The binder covered a largely helical surface of an ArsR/SmtB family transcription factor from Marinitoga, a patch of hydrophobic side chains bordered by charged residues and short loops. Every structure and outcome here came from computational prediction, and none was measured in a lab.

Target sequence: MKNLLYKWGDIIFEKDVEKLANVFSVLGSPIRIKILSLLLERPYCVNHISKSLNISQPLASQHLKSLKENGFVICERDAQRIRYKISSEEFKEFLNKLISEIKKLEVIK

Starting binder: DEKEKIKEDFIEFRITFKDSGLSVSLKIDSQGNLIHLVFKNKNPKLAKAAQKLLKKVYKEMRKKTQTETIIIAFYLLVVFLKFLLEKREKKSQ

Co-folded model of the target and the binder:
Amino acid sequence: MKNLLYKWGDIIFEKDVEKLANVFSVLGSPIRIKILSLLLERPYCVNHISKSLNISQPLASQHLKSLKENGFVICERDAQRIRYKISSEEFKEFLNKLISEIKKLEVIK
Amino acid sequence: DEKEKIKEDFIEFRITFKDSGLSVSLKIDSQGNLIHLVFKNKNPKLAKAAQKLLKKVYKEMRKKTQTETIIIAFYLLVVFLKFLLEKREKKSQ
């Protein structure tokens, strides 16, 4: 996962088909995309993410676990809190491009 | 009252990015099976390679994802590919 974006700086290899399918299957959730959009600002705890998206803490935690298991986010401990952050600068760059394109589609609707 | 019987429960999408001239047409049945996928780009060799890749990735995503989610996943994959093609063009400058 960590090397996905710069590995794609060259010709896309057929051996990466399953990895791509898994990555985009995980990202294909509106809730997970919204969580990632929040984390582009700064690291946040589950409570903040839950309130920002108006979803339950168990649901937010479930999606964050999925994002973490797939390498999109990592945890950091801050005193008594666990905060989530985007796993790499390369992934941040991709997410910024993705969000920009999604906003263009909203105008069509 | 005519139902869309001619379409036979097909779902069709067309995505166009004006800034790059990239377009994708996707047609799937109600179960998410791929019927038709066309990827167009100003570079026909890249378009053909991208189309082949997108078809293979879509089929793998279908094994992992429900129909509602697969449409979003496919759109994001197309955006990712657009991003890579733009990076490739900048490097050639």

The binder's first helix lay along the target's Val17 and Ala21, while its second crossed Phe24, Leu98 and Glu101. Each candidate was made from, and compared with, the best design so far, called the working design. All substitutions were in the binder.

The first candidate was T69I+L84V. Thr69 had grazed the target's Gly28, and Leu84 its Leu5. The pair was predicted to bind more weakly and was dropped. Ile69 still only brushed Gly28, Val84 lightly touched Trp8 and Ile12, and packing against Ala21, Pro30 and Ile33 was lost elsewhere, perhaps because the β-branched replacements disturbed the helix.

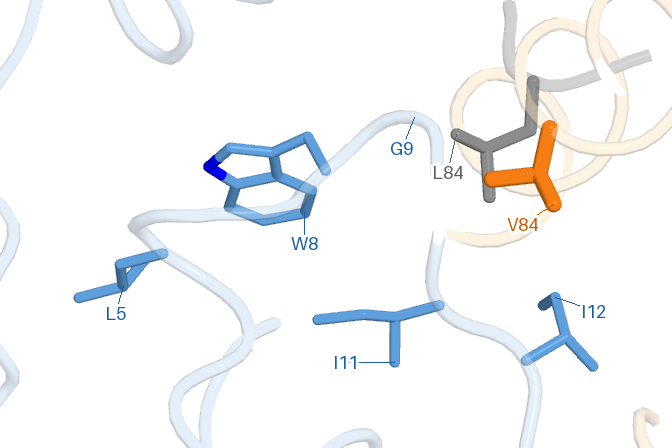
L84V near target Leu5, Trp8 and Ile12, with the old side chain gray, the new one orange and target residues blue. Dashes in these pictures mark polar contacts in a single prediction; the text follows the consensus of the predictions, so the two can differ.

In L77V+L81A, Leu77 had rested against the target's Phe24, while Leu81 had no consistent partner. This candidate came out far behind in the prediction, with no reliable binding position. Shrinking both leucines may have removed support from the interface or the binder's own core.

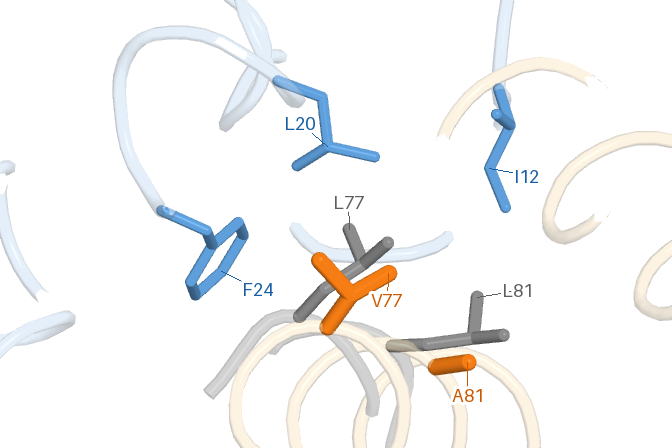
L77V+L81A with target Ile12, Leu20 and Phe24.

T65L+V79I replaced a loop threonine hydrogen-bonded to the target's Ser25 and a valine touching its Leu98 and Glu101. Predicted binding was about the same, and neither substitution was kept. Leu65 traded the hydrogen bond for packing, and Ile79 had the same partners as valine. Meanwhile, the binder's Glu60 sat near the target's like-charged Glu18.

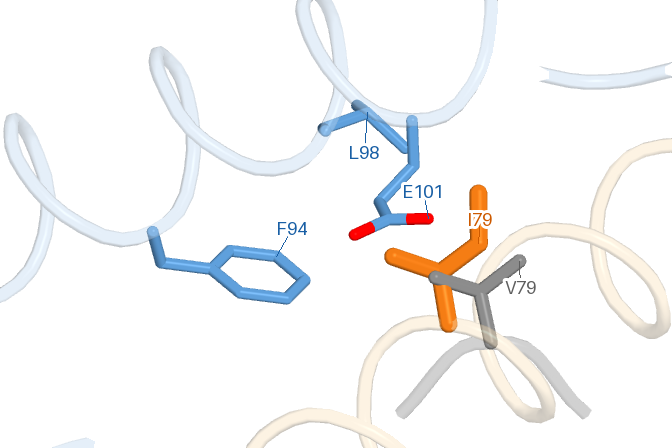
V79I with target Phe94, Leu98 and Glu101.

Next came E60K+T69Q, where Glu60 had leaned on the target's Val17 and Thr69 had skimmed Gly28. The pair was predicted to strengthen binding and became the working design. Lys60 kept the Val17 contact and formed a salt bridge with Glu18, while Gln69 only brushed Gly28 and Ser29. Turning possible repulsion into attraction was the likelier explanation, though the substitutions were not tested separately.

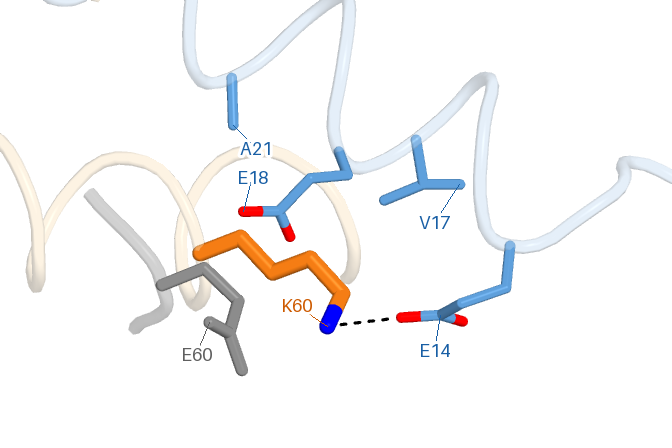
E60K with target Val17 and Glu18.

F17N+A49V altered residues in faint contact with the target, Phe17 at Glu101 and Ala49 at Trp8. It underperformed in silico and was set aside. Val49 settled against Trp8, but Asn17 found no steady partner, and the binder lost packing at Val17, Glu18 and Pro30. Removing an aromatic side chain from a binder strand may have loosened the structure behind the interface.

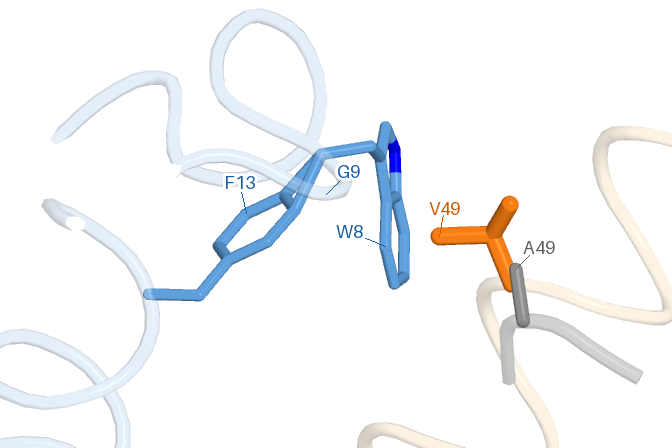
A49V with target Trp8, Gly9 and Phe13.

With I72Y+V79I, the old isoleucine had covered the target's Gly28 and Pro30, and the valine Leu98 and Glu101. The candidate was predicted to bind more tightly, so both substitutions were carried forward. Tyr72 also reached Ile33, while Ile79 added no partner. Elsewhere, binder Phe17 closed on Glu101 and Phe83 on Glu93. An aromatic ring can lie well against glycine and proline, and V79I had appeared in a neutral pair, so tyrosine probably contributed more.

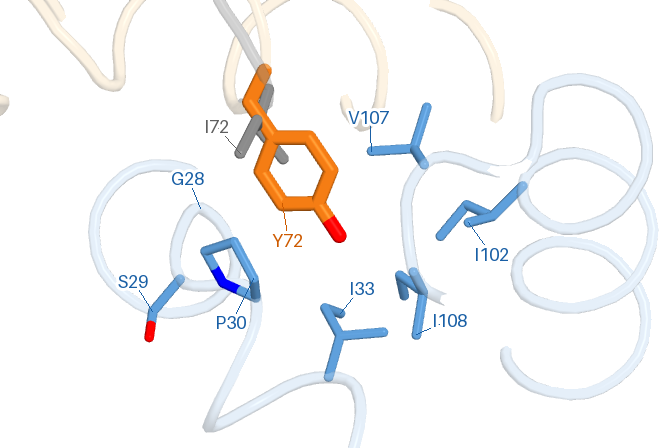
I72Y with target Gly28, Pro30 and Ile33.

F17E+A49K changed Phe17, now against the target's Glu101, and Ala49, which had no steady contact. It came out behind in the prediction and was not kept. Neither new residue engaged the target. As with asparagine earlier, losing the ring was a plausible cost, and glutamate might also have been repelled by Glu101.

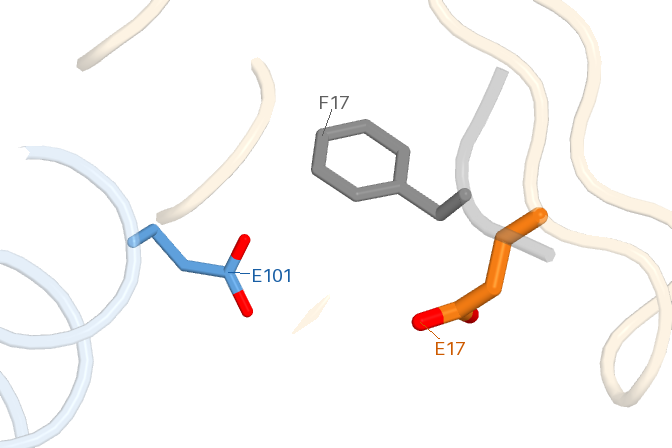
F17E with target Glu101.

In A73M+Y75R, Ala73 had just reached the target's Phe24 and Gly28, while Tyr75 had hydrogen-bonded to the Glu101 backbone and touched Leu105. The pair was expected to hurt badly, and the complex could not be modelled with confidence. Methionine may have crowded a tight spot, or arginine may have replaced the ring's packing poorly.

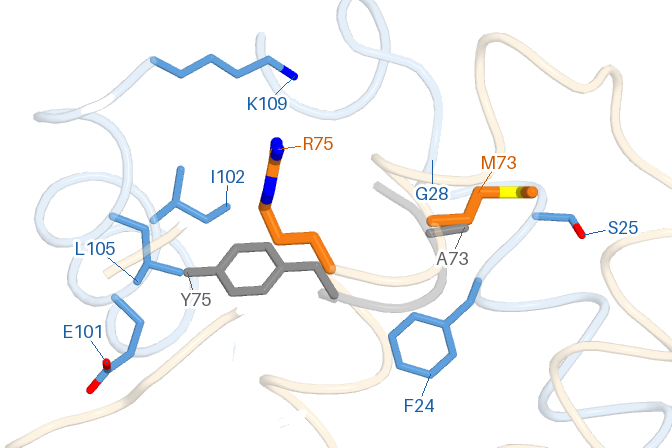
A73M+Y75R with target Phe24, Gly28, Glu101 and Leu105.

A73M+L77Y changed the same alanine along with Leu77, both beside the target's Phe24. It was predicted to bind far more weakly and gave no dependable arrangement. Two larger side chains could have held the helix off the target.

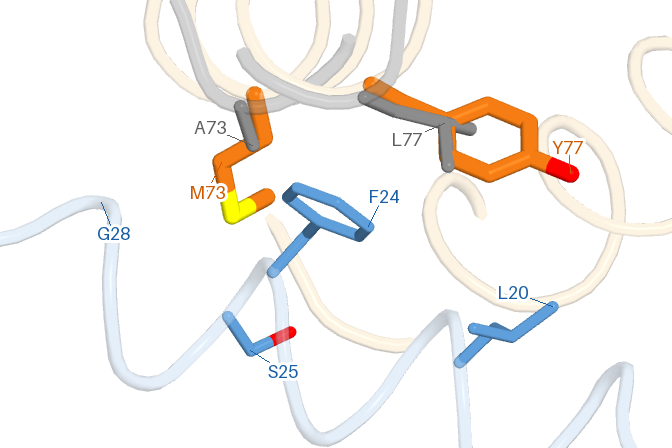
A73M+L77Y with target Leu20, Phe24 and Gly28.

D1W+F83K replaced the terminal Asp1, which had no stable partner, and Phe83, which lay against the target's Glu93, Phe94 and Lys97. The prediction put it behind the working design. Trp1 stayed unengaged, while Lys83 gave up the ring's contacts for a salt bridge with Glu101. That bridge apparently did not repay the lost packing.

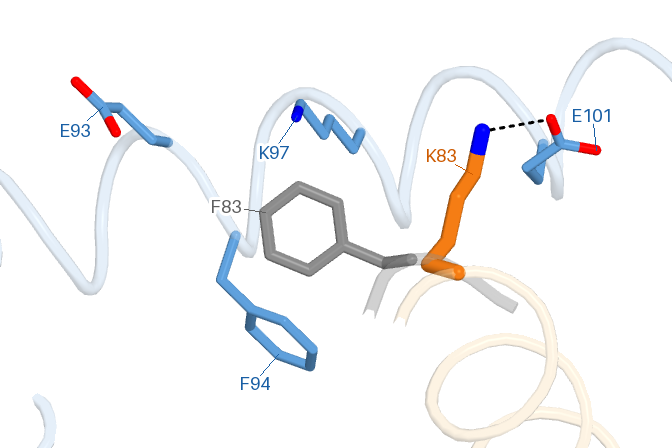
F83K with target Glu93, Phe94, Lys97 and Glu101.

For L53Y+L77V, the original leucines had touched the target's Ile12 and Phe24, respectively. The candidate underperformed severely in silico and was discarded. Tyr53 met Phe13, Val17 and Leu20, and Val77 still reached Phe24, but the binder shifted and its Lys64 left Ala21 and Asn22. The bulky ring may have displaced the helix, although L77V had also appeared in an earlier large setback.

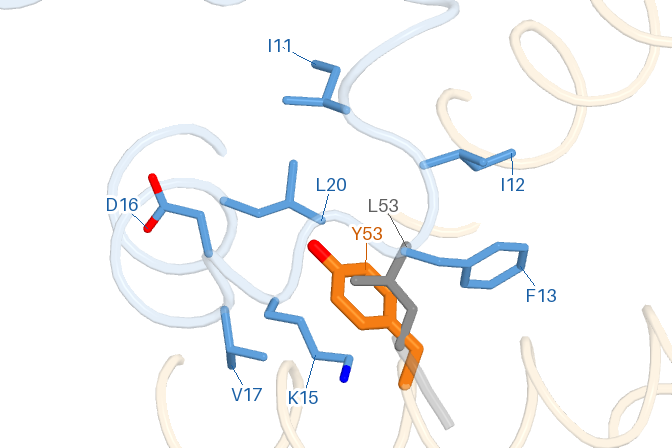
L53Y with target Ile12, Phe13, Val17 and Leu20.

L76I+F80N altered the middle of the interface. Leu76 had nestled among the target's Phe24, Leu27, Ile33, Leu98 and Ile102, and Phe80 among Leu5, Leu20, Phe24 and Phe94. The pair was predicted to weaken binding greatly, leaving no trustworthy complex. A polar amide probably suited this oily site poorly, and isoleucine's different branching may have added to the cost.

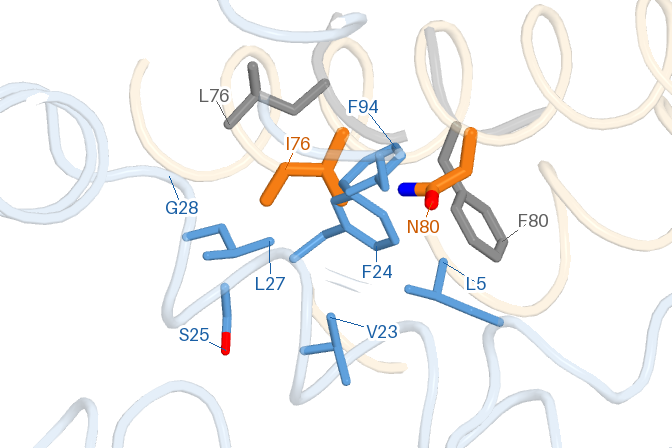
L76I+F80N laid onto the earlier design's pose, with target Phe24, Leu27 and Phe94.

In K56H+A73Y, Lys56 had lain along the target's Val17, and Ala73 had skimmed Phe24 and Gly28. This one fell far behind in the prediction, with its placement unresolved. Like methionine, tyrosine was plausibly too large for position 73, though histidine's part remained unknown.

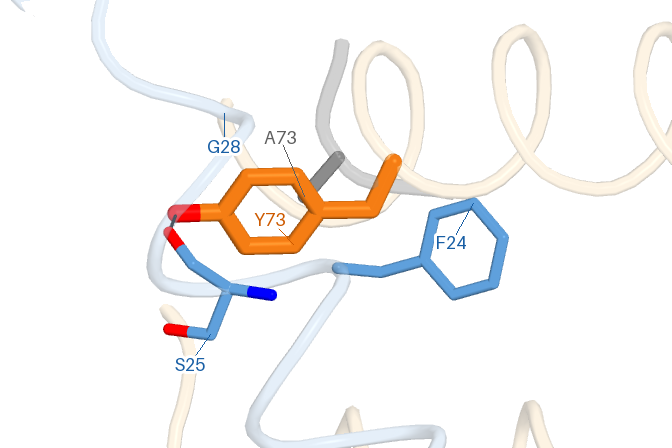
A73Y with target Phe24, Ser25 and Gly28.

K59E+A73G paired a change at that alanine with one at Lys59, which had no regular target contact. It was expected to hurt and was dropped. Glu59 remained unengaged and Gly73 stayed near Phe24 and Gly28, while binder Phe17 and Phe83 lost their contacts with Glu101 and Glu93. Glycine tends to destabilize helices, so alanine may have offered the better balance of small size and helical stability.

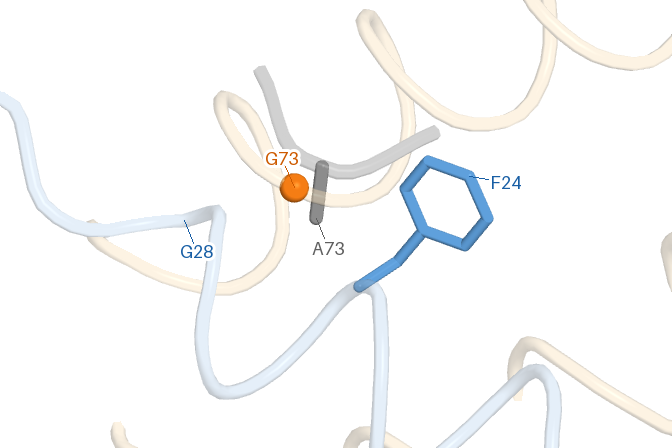
A73G with target Phe24 and Gly28.

L77W+K82R replaced the leucine against the target's Phe24 and a lysine that bridged to Glu101 near the like-charged Lys97. Predicted binding was much weaker, and no convincing complex emerged. Arginine preserved the charge, making tryptophan the stronger suspect. Together with the valine and tyrosine candidates, this suggested that position 77 needed leucine's size and shape.

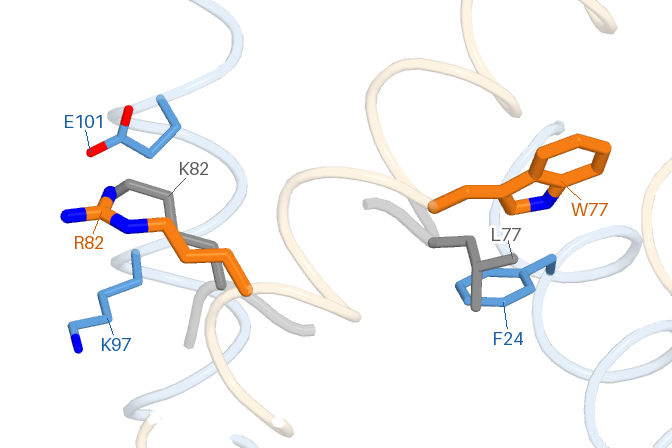
L77W+K82R with target Phe24, Lys97 and Glu101.

K60F+Y72K changed the lysine paired with the target's Glu18 and the tyrosine covering Gly28, Pro30 and Ile33. It underperformed by a wide margin in silico, and its binding position was uncertain. Phenylalanine could not form the salt bridge and lysine lacked a flat ring, so either could have been responsible.

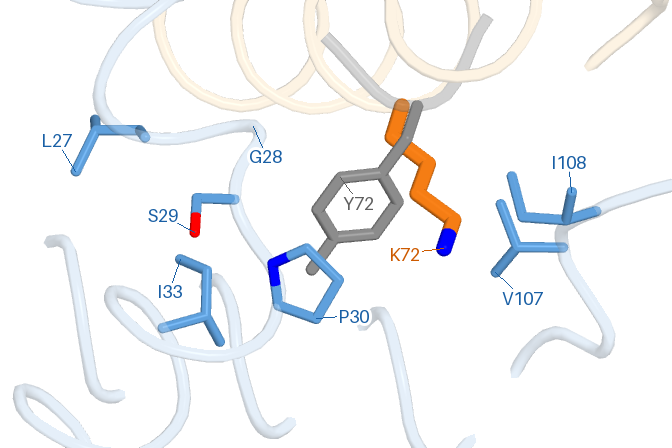
Y72K with target Gly28, Pro30 and Ile33.

Y72M+F80V replaced that same tyrosine and Phe80, which had touched the target's Leu5, Leu20, Phe24 and Phe94. The pair was predicted to bind far more weakly and was not kept. The binder moved, with Met72 retaining only Gly28, and Val80 only Phe24 and Phe94. Hydrophobic character alone seemed insufficient without the reach of the rings.

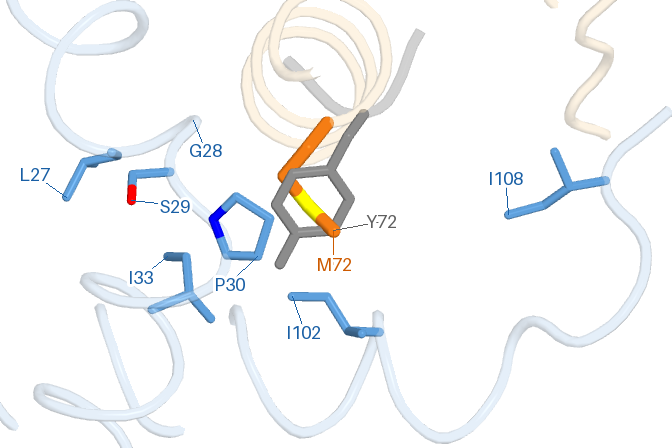
Y72M with target Gly28, Pro30 and Ile33.

In A49K+F83L, Ala49 had lacked a steady partner, and Phe83 had rested against the target's Glu93, Phe94 and Lys97. The candidate outperformed the working design in silico and replaced it. Lys49 just reached Asp10, while Leu83 kept Phe94 and Lys97, and binder Phe17 lost its Glu101 contact. Unlike lysine at position 83, leucine preserved hydrophobic packing, and Lys49 may have added weak attraction, but the contacts did not clearly explain the gain.

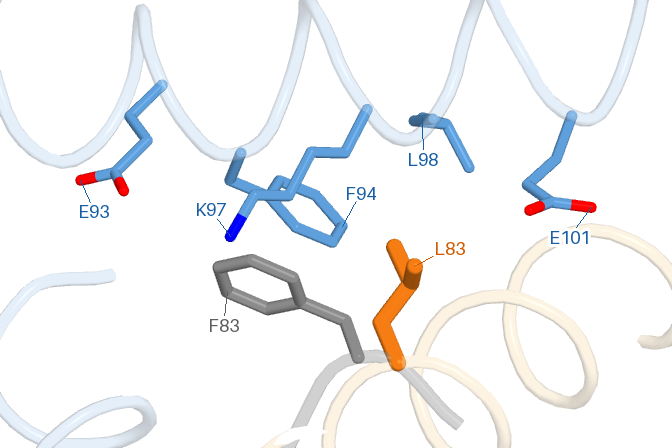
F83L with target Glu93, Phe94 and Lys97.

That candidate was the best overall, carrying A49K+E60K+T69Q+I72Y+V79I+F83L. It came out far ahead of the starting binder in the prediction, with a confidently modelled interface.

Final binder: DEKEKIKEDFIEFRITFKDSGLSVSLKIDSQGNLIHLVFKNKNPKLAKKAQKLLKKVYKKMRKKTQTEQIIYAFYLLVIFLKLLLEKREKKSQ

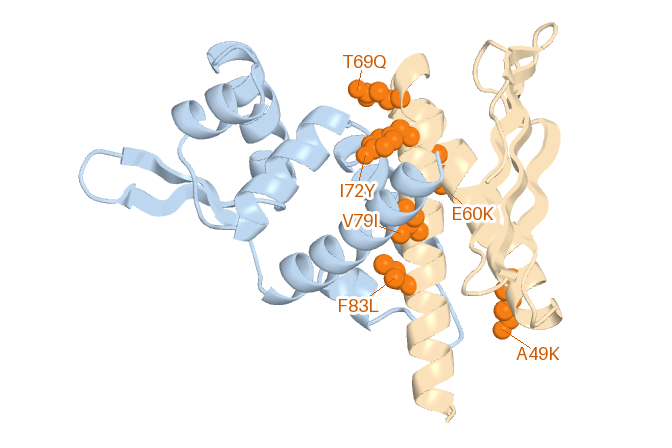
The final complex, with the target pale blue, the binder pale orange and side chains that differ from the start as orange spheres.

For this target, the predictions favored a closely fitted hydrophobic center, with binder Leu76, Leu77 and Phe80 around the target's Phe24. They favored tyrosine at binder position 72 over Gly28, Pro30 and Ile33, alanine at 73, and a nonpolar residue such as leucine at 83 against Phe94 and Lys97. Binder Tyr75 and Ile79 extended the packing to Leu105 and Leu98, while Leu53, Val57 and Met61 covered the stretch from Ile12 to Phe24. At the edges, positive side chains complemented the target's acids, with binder Lys60 and Lys64 at Glu18, Lys82 at Glu101 and Arg88 at Asp10.

The predictions disfavored bulk at binder positions 53 and 73, resizing Leu77, shrinking Phe80, putting polar residues at 17 or 80, and trading packing for charge at 72, 75 or 83. Because every substitution was tested with a partner, these preferences at single positions remained inferences.